User: The target is a phosphoribulokinase/uridine kinase domain-containing protein from Apocrita.

Target sequence: MARWLIVGIGGATCSGKTTLSKKLHEFFKNSRLINQDSYFLSEDDPRHVHIPELNHHNWDILTSLDTSRMYADVLKILSGSNRSSSGANINSLNINKKIEETRVLILDGFLIFNDKPIAELCNLKYFLTLTKQQCWERRQQRVYDPPDVPGYFDKVIWPEYEKHLEEIKREDKINFIDGTMKQEEIFQRVLADISKAM

Starting minibinder: SKVREEALLSMMKGGPEEVAIFSRLMIYQAQSLDEAKEMQRELLDRLRAKGKITDKQYDKLWEMFLEEVEKARKKLEAEASQ

Predicted complex (target, then binder):
């Protein structure tokens, strides 16, 4: 039987949040990683908010994501999916000194803390910040689908980020981290916090 | 994995308290103290084989790890007697 420690990782686009999430997932045996980006609605979904001036959907709001399906998937992990898949390891490998395993569930998303049911599940919360210029420069190095239209960053991405950040900045226990800090230092800080929470 | 190796090497630079943190993370994620020992030994073997730690460093890191294992063992025994 496992106890779950839930680590929420948010941040500005291109802040390094997914790199941190993947490193945590690789560090912790039997951890699970759920990325909010996997829950974007399909392009033709009628729930999208379309921006006529840009001829483009607003992909940077919660209603662009299937948040109910994400929450349901998280609850499946927490409530029972791991009791059958580890049975052989429990029976044969743990004869001598059993300990209560703590497993890490990592929830990664740019709007993770704006999705309040998800935010309330997190035991530890981290949000990686960047300046507008830093986000812009890093975003130019990536390929998106659909691609950004002219003006999308300045008119949508950054204003939505500022709005969403303002909504969460007083939420309890979010650790805001400068996303330009060395990745190794961010990772070590998070590992130290996890060690205390275990 | 490479992530655990890099983490230990980095935390060694932070001193004994950082190494203790690393050791506890290895123990807490394991299903038994025997599994934790196997995981740590394999990690230290790989680092020594790659020339990343000396034999002296290997022995010290293993000793420090076993100190944390003993603390965890005592905690499990105390919990079992409740």
């Amino acid at each position: 039987m496992a106890r779950w420690l839930i680590v929420g990782i948010g941040g500005a686009t291109c802040s390094g949040k997914t790199t941190l999430s993947k490193k945590l997932h690789e560090f912790f045996k039997n951890s699970r990683l759920i990325n909010q980006d996997s829950y974007f609605l399909s392009e033709d979904d009628p729930r999208h908010v379309h921006i006529p001036e840009l001829n483009h959907h607003n992909w940077d709001i919660l209603t662009s994501l299937d948040t109910s399906r994400m929450y349901a998937d998280v609850l499946k992990i927490l409530s029972g999916s791991n009791r059958s898949s580890s049975g052989a390891n429990i029976n044969s490998l743990n004869i001598n000194k059993k300990i209560e395993e703590t497993r890490v569930l990592i929830l990664d998303g740019f709007l993770i803390f704006n999705d309040k049911p998800i935010a309330e599940l997190c035991n530890l919360k981290y949000f990686l910040t960047l300046t507008k210029q830093q986000c812009w420069e890093r975003r130019q190095q990536r390929v998106y689908d659909p691609p950004d239209v002219p003006g999308y960053f300045d008119k949508v991405i950054w204003p939505e980020y500022e709005k969403h950040l303002e909504e969460i900045k007083r939420e309890d226990k979010i650790n805001f981290i400068d996303g330009t800090m060395k990745q190794e230092e961010i990772f070590q800080r998070v590992l130290a916090d996890i060690s205390k929470a275990m | 994995s490479k992530v655990r190796e890099e983490a230990l090497l980095s935390m060694m630079k932070g001193g004994p308290e950082e190494v203790a943190i690393f050791s506890r993370l290895m123990i807490y994620q394991a299903q038994s103290l025997d599994e934790a020992k196997e995981m740590q030994r394999e990690l230290l073997d790989r680092l020594r084989a790659k020339g990343k730690i000396t034999d002296k460093q290997y022995d010290k890191l293993w000793e420090m790890f076993l100190e944390e294992v003993e603390k965890a063992r005592k905690k499990l025994e105390a919990e079992a007697s409740q």

All structures and binding effects discussed here are predicted by computation, not measured.

The first candidate makes the binder edits I21→V and Y28→M. I21 rests against target A192, while Y28 touches target M198 and shares a backbone hydrogen bond with target T102. How does it compare with the start?

Reply: It ranks better and becomes the reference, the design that further edits build on. M28 keeps the backbone bond and nestles among target F28, T102, I194 and M198, while V21 only grazes the target. Flexible methionine probably fits this mostly nonpolar patch better than a rigid ring, though the paired edits prevent assigning credit.

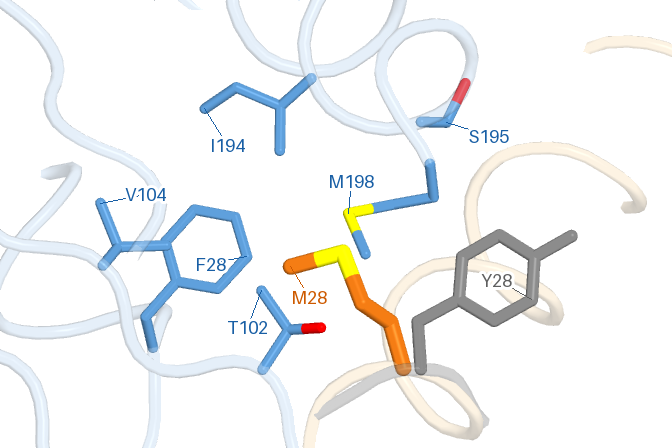
Y28→M beside target F28, T102, I194 and M198, with the old side chain gray, the new one orange and target residues blue. Only one of the repeated predictions is pictured each time, with dashes for its possible hydrogen bonds; a bond that most other predictions lack is treated as absent in the text.

User: What about S10→M? In the binder's first helix, S10 hydrogen-bonds to target Q188.

Reply: This candidate ranks better, so M10 joins the reference. The hydrogen bond is gone and methionine merely brushes Q188, so the contacts do not explain the gain.

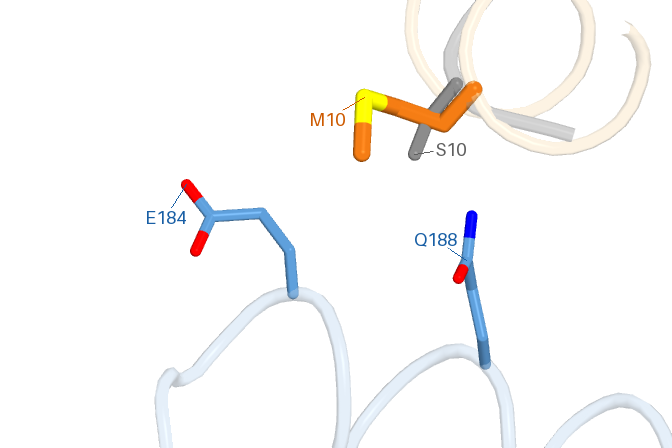
S10→M near target E184 and Q188.

User: Next come M11→A and I27→V. Binder M11 lightly touches target Q188, and binder I27 lightly touches target I99.

Reply: The pair ranks far worse and is dropped. Both light contacts persist and hydrogen bonds appear to target Q188 and S195, but binder M28 loses target I194 and T102, backbone bond included. Trimming these side chains may alter how the binder's helices sit, loosening a neighboring patch.

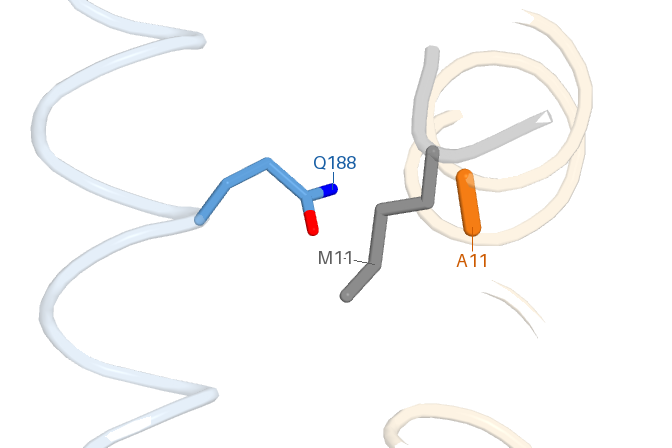
M11→A beside target Q188.

User: How does D34→L fare? D34, in the binder's third helix, has no consistent contact with the target.

Reply: It ranks worse, and D34 stays. Leucine only skims target N96, although binder V3 picks up target K23. A likely cost is exposing a greasy side chain with little to bury it against. Aspartate also tends to stabilize the beginning of a helix.

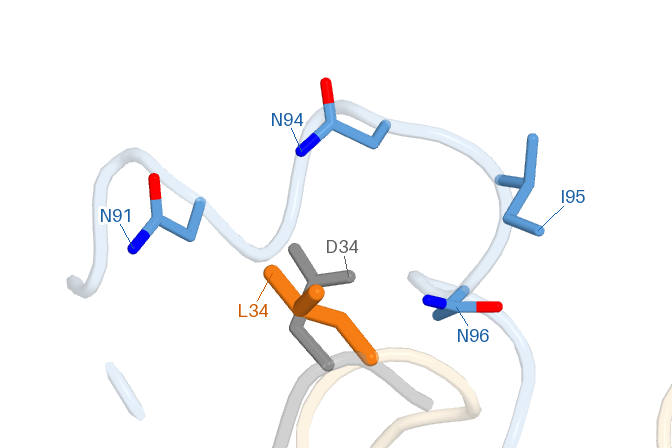
D34→L near target N91, N94, I95 and N96.

User: Suppose the first helix takes R4→M and A7→Y. Both original residues lie against target F27, and R4 also hydrogen-bonds to its backbone.

Reply: That ranks far worse than the reference. M4 still touches F27 but cannot make the side-chain hydrogen bond, while Y7 spreads across target F27, F187, Q188 and L191. The missing bond could be responsible, or the ring could crowd a spot where alanine allows a close approach.

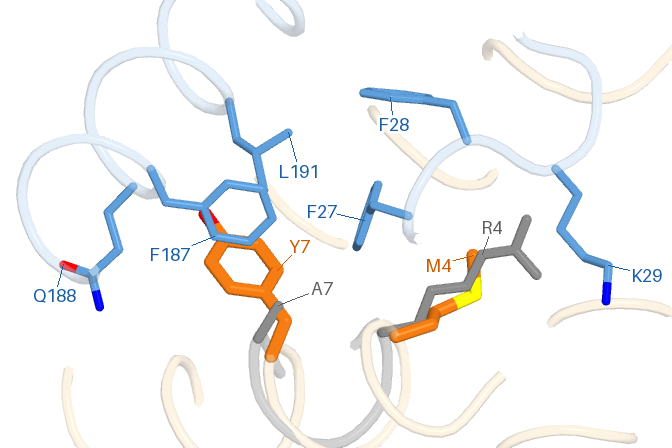
R4→M and A7→Y with target F27, F187, Q188 and L191.

User: And I27→Y with S32→W? Binder I27 grazes target I99, and S32, in a binder loop, grazes target K97, K98 and I99.

Reply: The candidate ranks worse, so neither edit is kept. Y27 settles against target I99, W32 meets target S92 and K98, and binder R24 gains a hydrogen bond to target S195. However, binder L33 loses its packing with I99. The bulky rings may be displacing an existing fit along the target's loop.

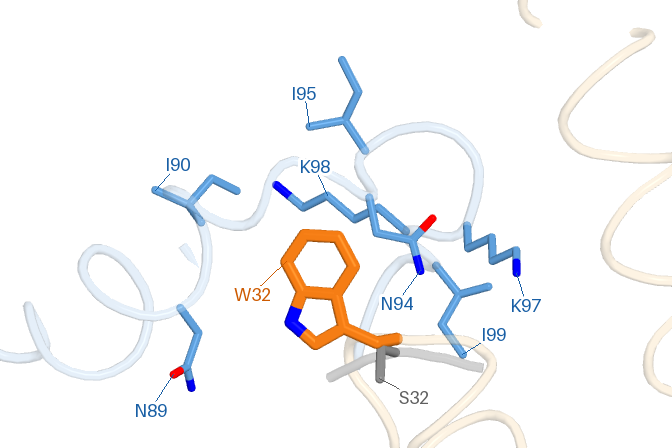
S32→W among target N94, I95, K97, K98 and I99.

User: Another candidate combines M10→Q and L76→R. M10 brushes target Q188, and L76, in the binder's fourth helix, leans on target I99.

Reply: Together they rank far worse, leaving the reference unchanged. Q10 touches target E184 and R76 still reaches I99, so no obvious lost contact accounts for it. Both edits replace nonpolar side chains with polar ones, and charged arginine may be a poorer partner for isoleucine.

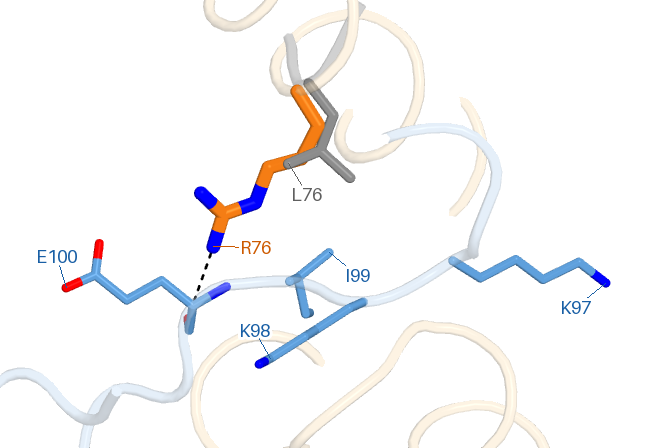
L76→R beside target K97, K98, I99 and E100.

User: What happens with A7→L and M28→Y? A7 touches target F27. Binder M28 contacts target F28, T102, I194 and M198, with a backbone bond to T102.

Reply: This ranks far worse, and both edits are discarded. L7 adds target F187 and L191, but Y28 retains only M198 and loses the backbone bond. That fits a preference for methionine at binder position 28, although crowding at position 7 could also contribute.

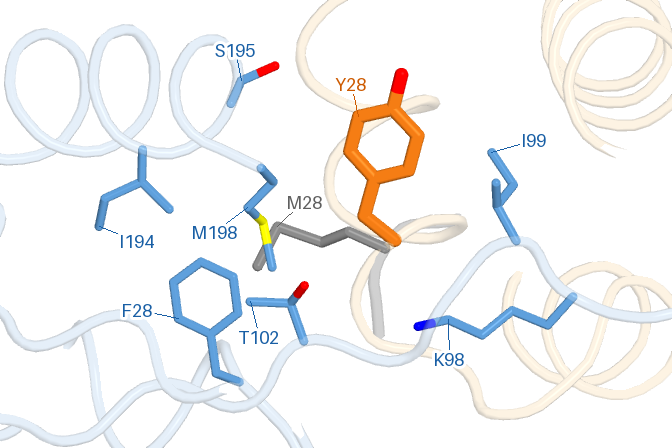
M28→Y with target F28, T102, I194 and M198.

User: Consider G14→K and V21→I. G14, in the binder's first helix, has no stable target contact. V21, in the second, sits at the fringe of target L191, A192 and S195.

Reply: The result ranks better, and both edits enter the reference. K14 lies along target Q188 and hydrogen-bonds to it, the restored I21 rests on A192, and binder M11 now reaches L191. The longer side chains plausibly close gaps along this target helix, though their separate shares are unknown.

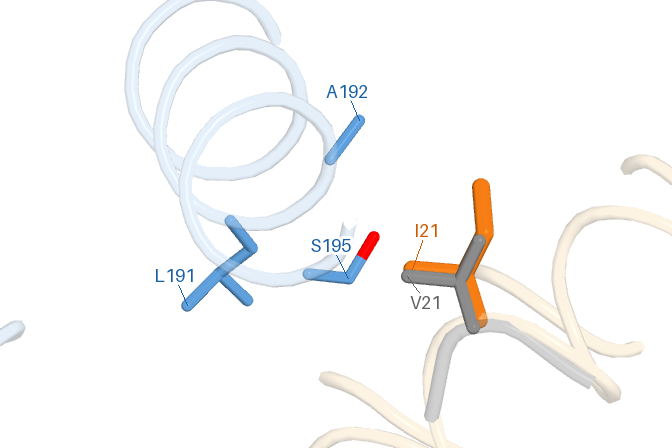
V21→I facing target L191, A192 and S195.

User: How about Q29→T with L76→F? Binder Q29 touches target F28 and hydrogen-bonds to the backbone of target K29, while L76 contacts target I99.

Reply: They rank far worse, so the reference holds. T29 preserves glutamine's contacts, but F76 moves from I99 to target K97 and K98. Binder M28 loses its backbone bond to target T102, and binder Q31 loses its bonds to target I99 and E101. Disturbed pairing with this target loop is the likely cost.

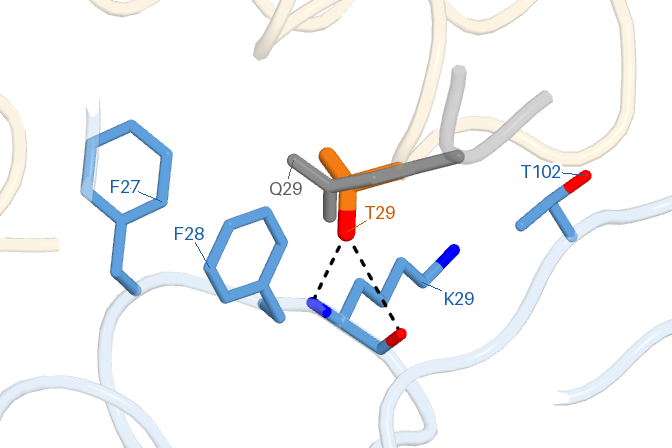
Q29→T near target F27, F28, K29 and T102.

User: What does M28→V do alone? The methionine, in the binder's second helix, spans target F28, T102, I194 and M198.

Reply: Valine ranks worse, and M28 remains. The backbone bond to T102 survives, but packing shrinks to M198. Because this edit stands alone, it shows that the side chain matters to the prediction. Short, branched valine probably cannot reach across the patch, and it is also less suited to a helix.

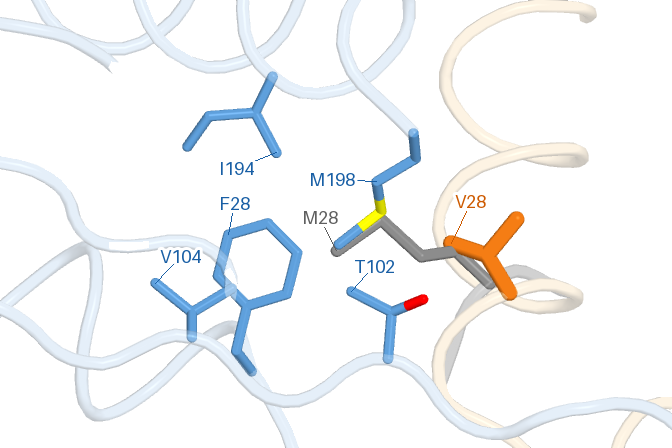
M28→V with target F28, T102, V104, I194 and M198.

User: Take L25→M with M28→W. Binder L25 sits among target F27, F28, L191, I194 and S195, and M28 covers target F28, T102, I194 and M198.

Reply: That candidate ranks far worse and is set aside. W28 reaches target V104 and hydrogen-bonds to T102, and M25 adds M198, but neither touches I194. The backbone-to-backbone bond with T102 disappears, as does binder Q31's hold on target E101. The new pair may fit the hydrophobic center less snugly, despite fresh contacts elsewhere.

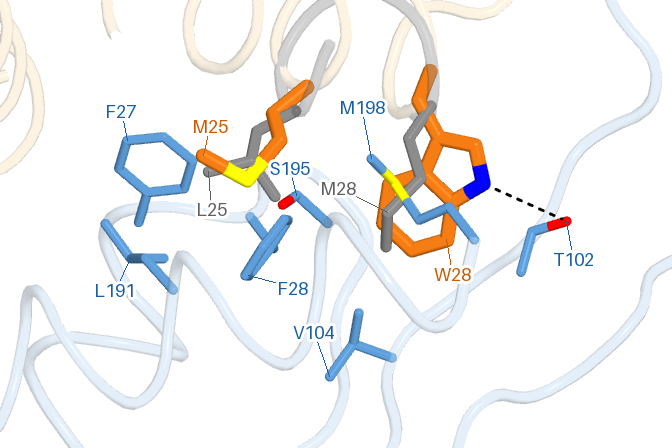
L25→M and M28→W among target F27, F28, T102, V104, L191 and M198.

User: What of V3→Y and M10→H? Binder V3 touches target E26, F27 and F187, and in the present reference M10 rests on target E184.

Reply: These rank far worse, and neither carries forward. Y3 contacts target K23 and E26 but leaves both phenylalanines, while H10 touches E184 and target Q188. Binder K14 loses its hydrogen bond to Q188, and binder L33 its backbone bond to target K97. Tyrosine may be too large for valine's niche, and histidine may interfere with K14.

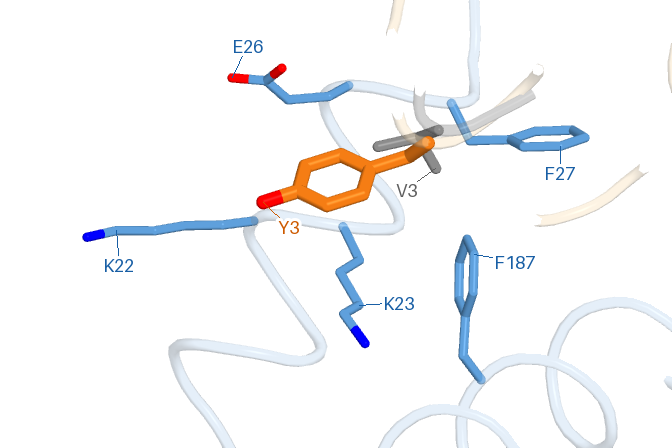
V3→Y beside target K23, E26, F27 and F187.

User: And V3→T with F22→L? V3 lies against target E26, F27 and F187, and F22 meets the same F27 from the binder's second helix.

Reply: Compared with the reference, which stays, this ranks far worse. T3 keeps valine's partners and adds a hydrogen bond to E26, and L22 still touches F27, so the contacts alone offer no explanation. Possibly a hydroxyl is unwelcome beside the aromatic rings, or leucine fills less space than phenylalanine.

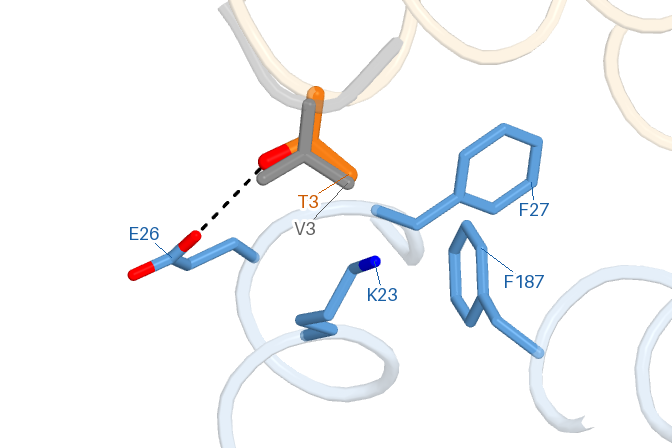
V3→T with target K23, E26, F27 and F187.

User: How does S1→N compare? At the binder's tip, S1 makes only glancing contact with target E26.

Reply: It ranks about the same, and the reference keeps serine. N1 has no lasting target contact, which suggests this end contributes little.

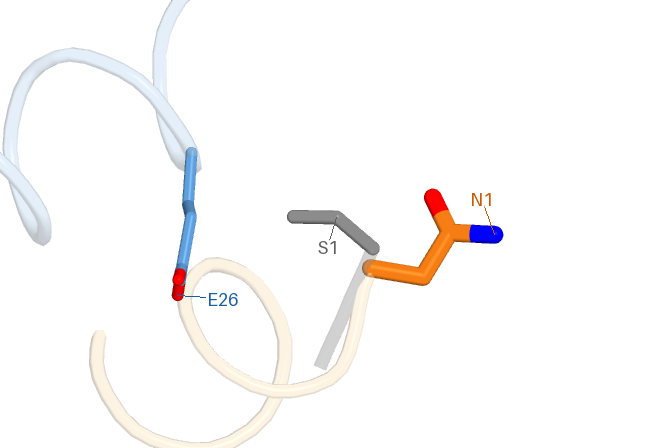
S1→N near target E26.

User: What about M28→E with Q29→L? Binder M28 covers target F28, T102, I194 and M198, while Q29 touches F28 and bonds to the backbone of target K29.

Reply: The pair ranks far worse and is not adopted. The binder shifts on the target, with E28 touching only M198 and L29 contacting target F27 and F28 without the hydrogen bond. Binder K14 and Q31 lose their bonds to target Q188 and I99, respectively, and binder L25 leaves target I194. A charge in the nonpolar patch and the loss of a polar anchor are both plausible causes.

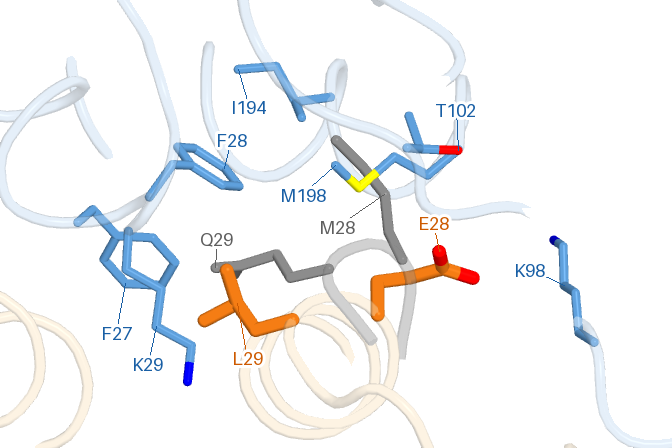
M28→E and Q29→L with target F27, F28, K29, T102, I194 and M198.

User: Which design ranks best overall?

Reply: The one carrying S10→M, G14→K and Y28→M, with I21 as in the start. It ranks far better than the starting design, and its interface is predicted with confidence.

Its sequence: SKVREEALLMMMKKGPEEVAIFSRLMIMQAQSLDEAKEMQRELLDRLRAKGKITDKQYDKLWEMFLEEVEKARKKLEAEASQ

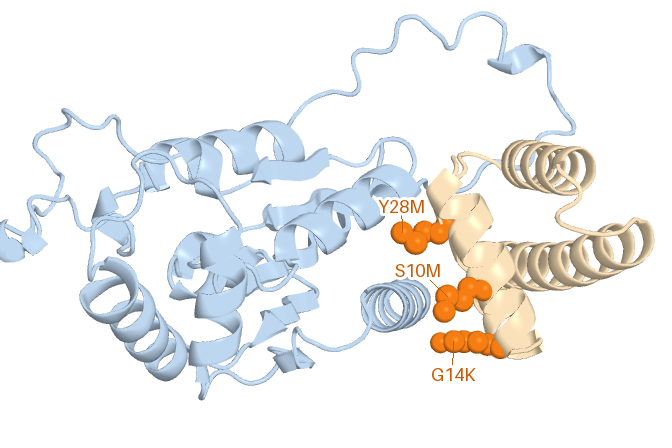
The whole final complex, with the target pale blue, the binder pale orange and the side chains that differ from the start as orange spheres.

User: What does this target want from a binder?

Reply: The predictions favor a fitted hydrophobic center, with binder L25 and flexible M28 covering target F27, F28, L191, I194 and M198. Binder V3, small A7 and aromatic F22 surround target F27. Along the target helix from E184 to A192, they favor long side chains at binder M10, M11 and K14, with isoleucine at 21.

Polar anchors border this center. Binder R4 and Q29 bond to the target backbone, K14 bonds to target Q188, and binder E35 forms a salt bridge with target K29. The backbones of binder M28, Q31 and L33 pair with target T102, I99 and K97, while nonpolar binder L76 covers I99.

The predictions disfavor valine at binder position 28 and leucine at 34. With less certainty, since the edits come in pairs, they also argue against rings or negative charge at 28, extra bulk at 3 or 7, replacing L76, and giving up backbone hydrogen bonds for new side-chain contacts.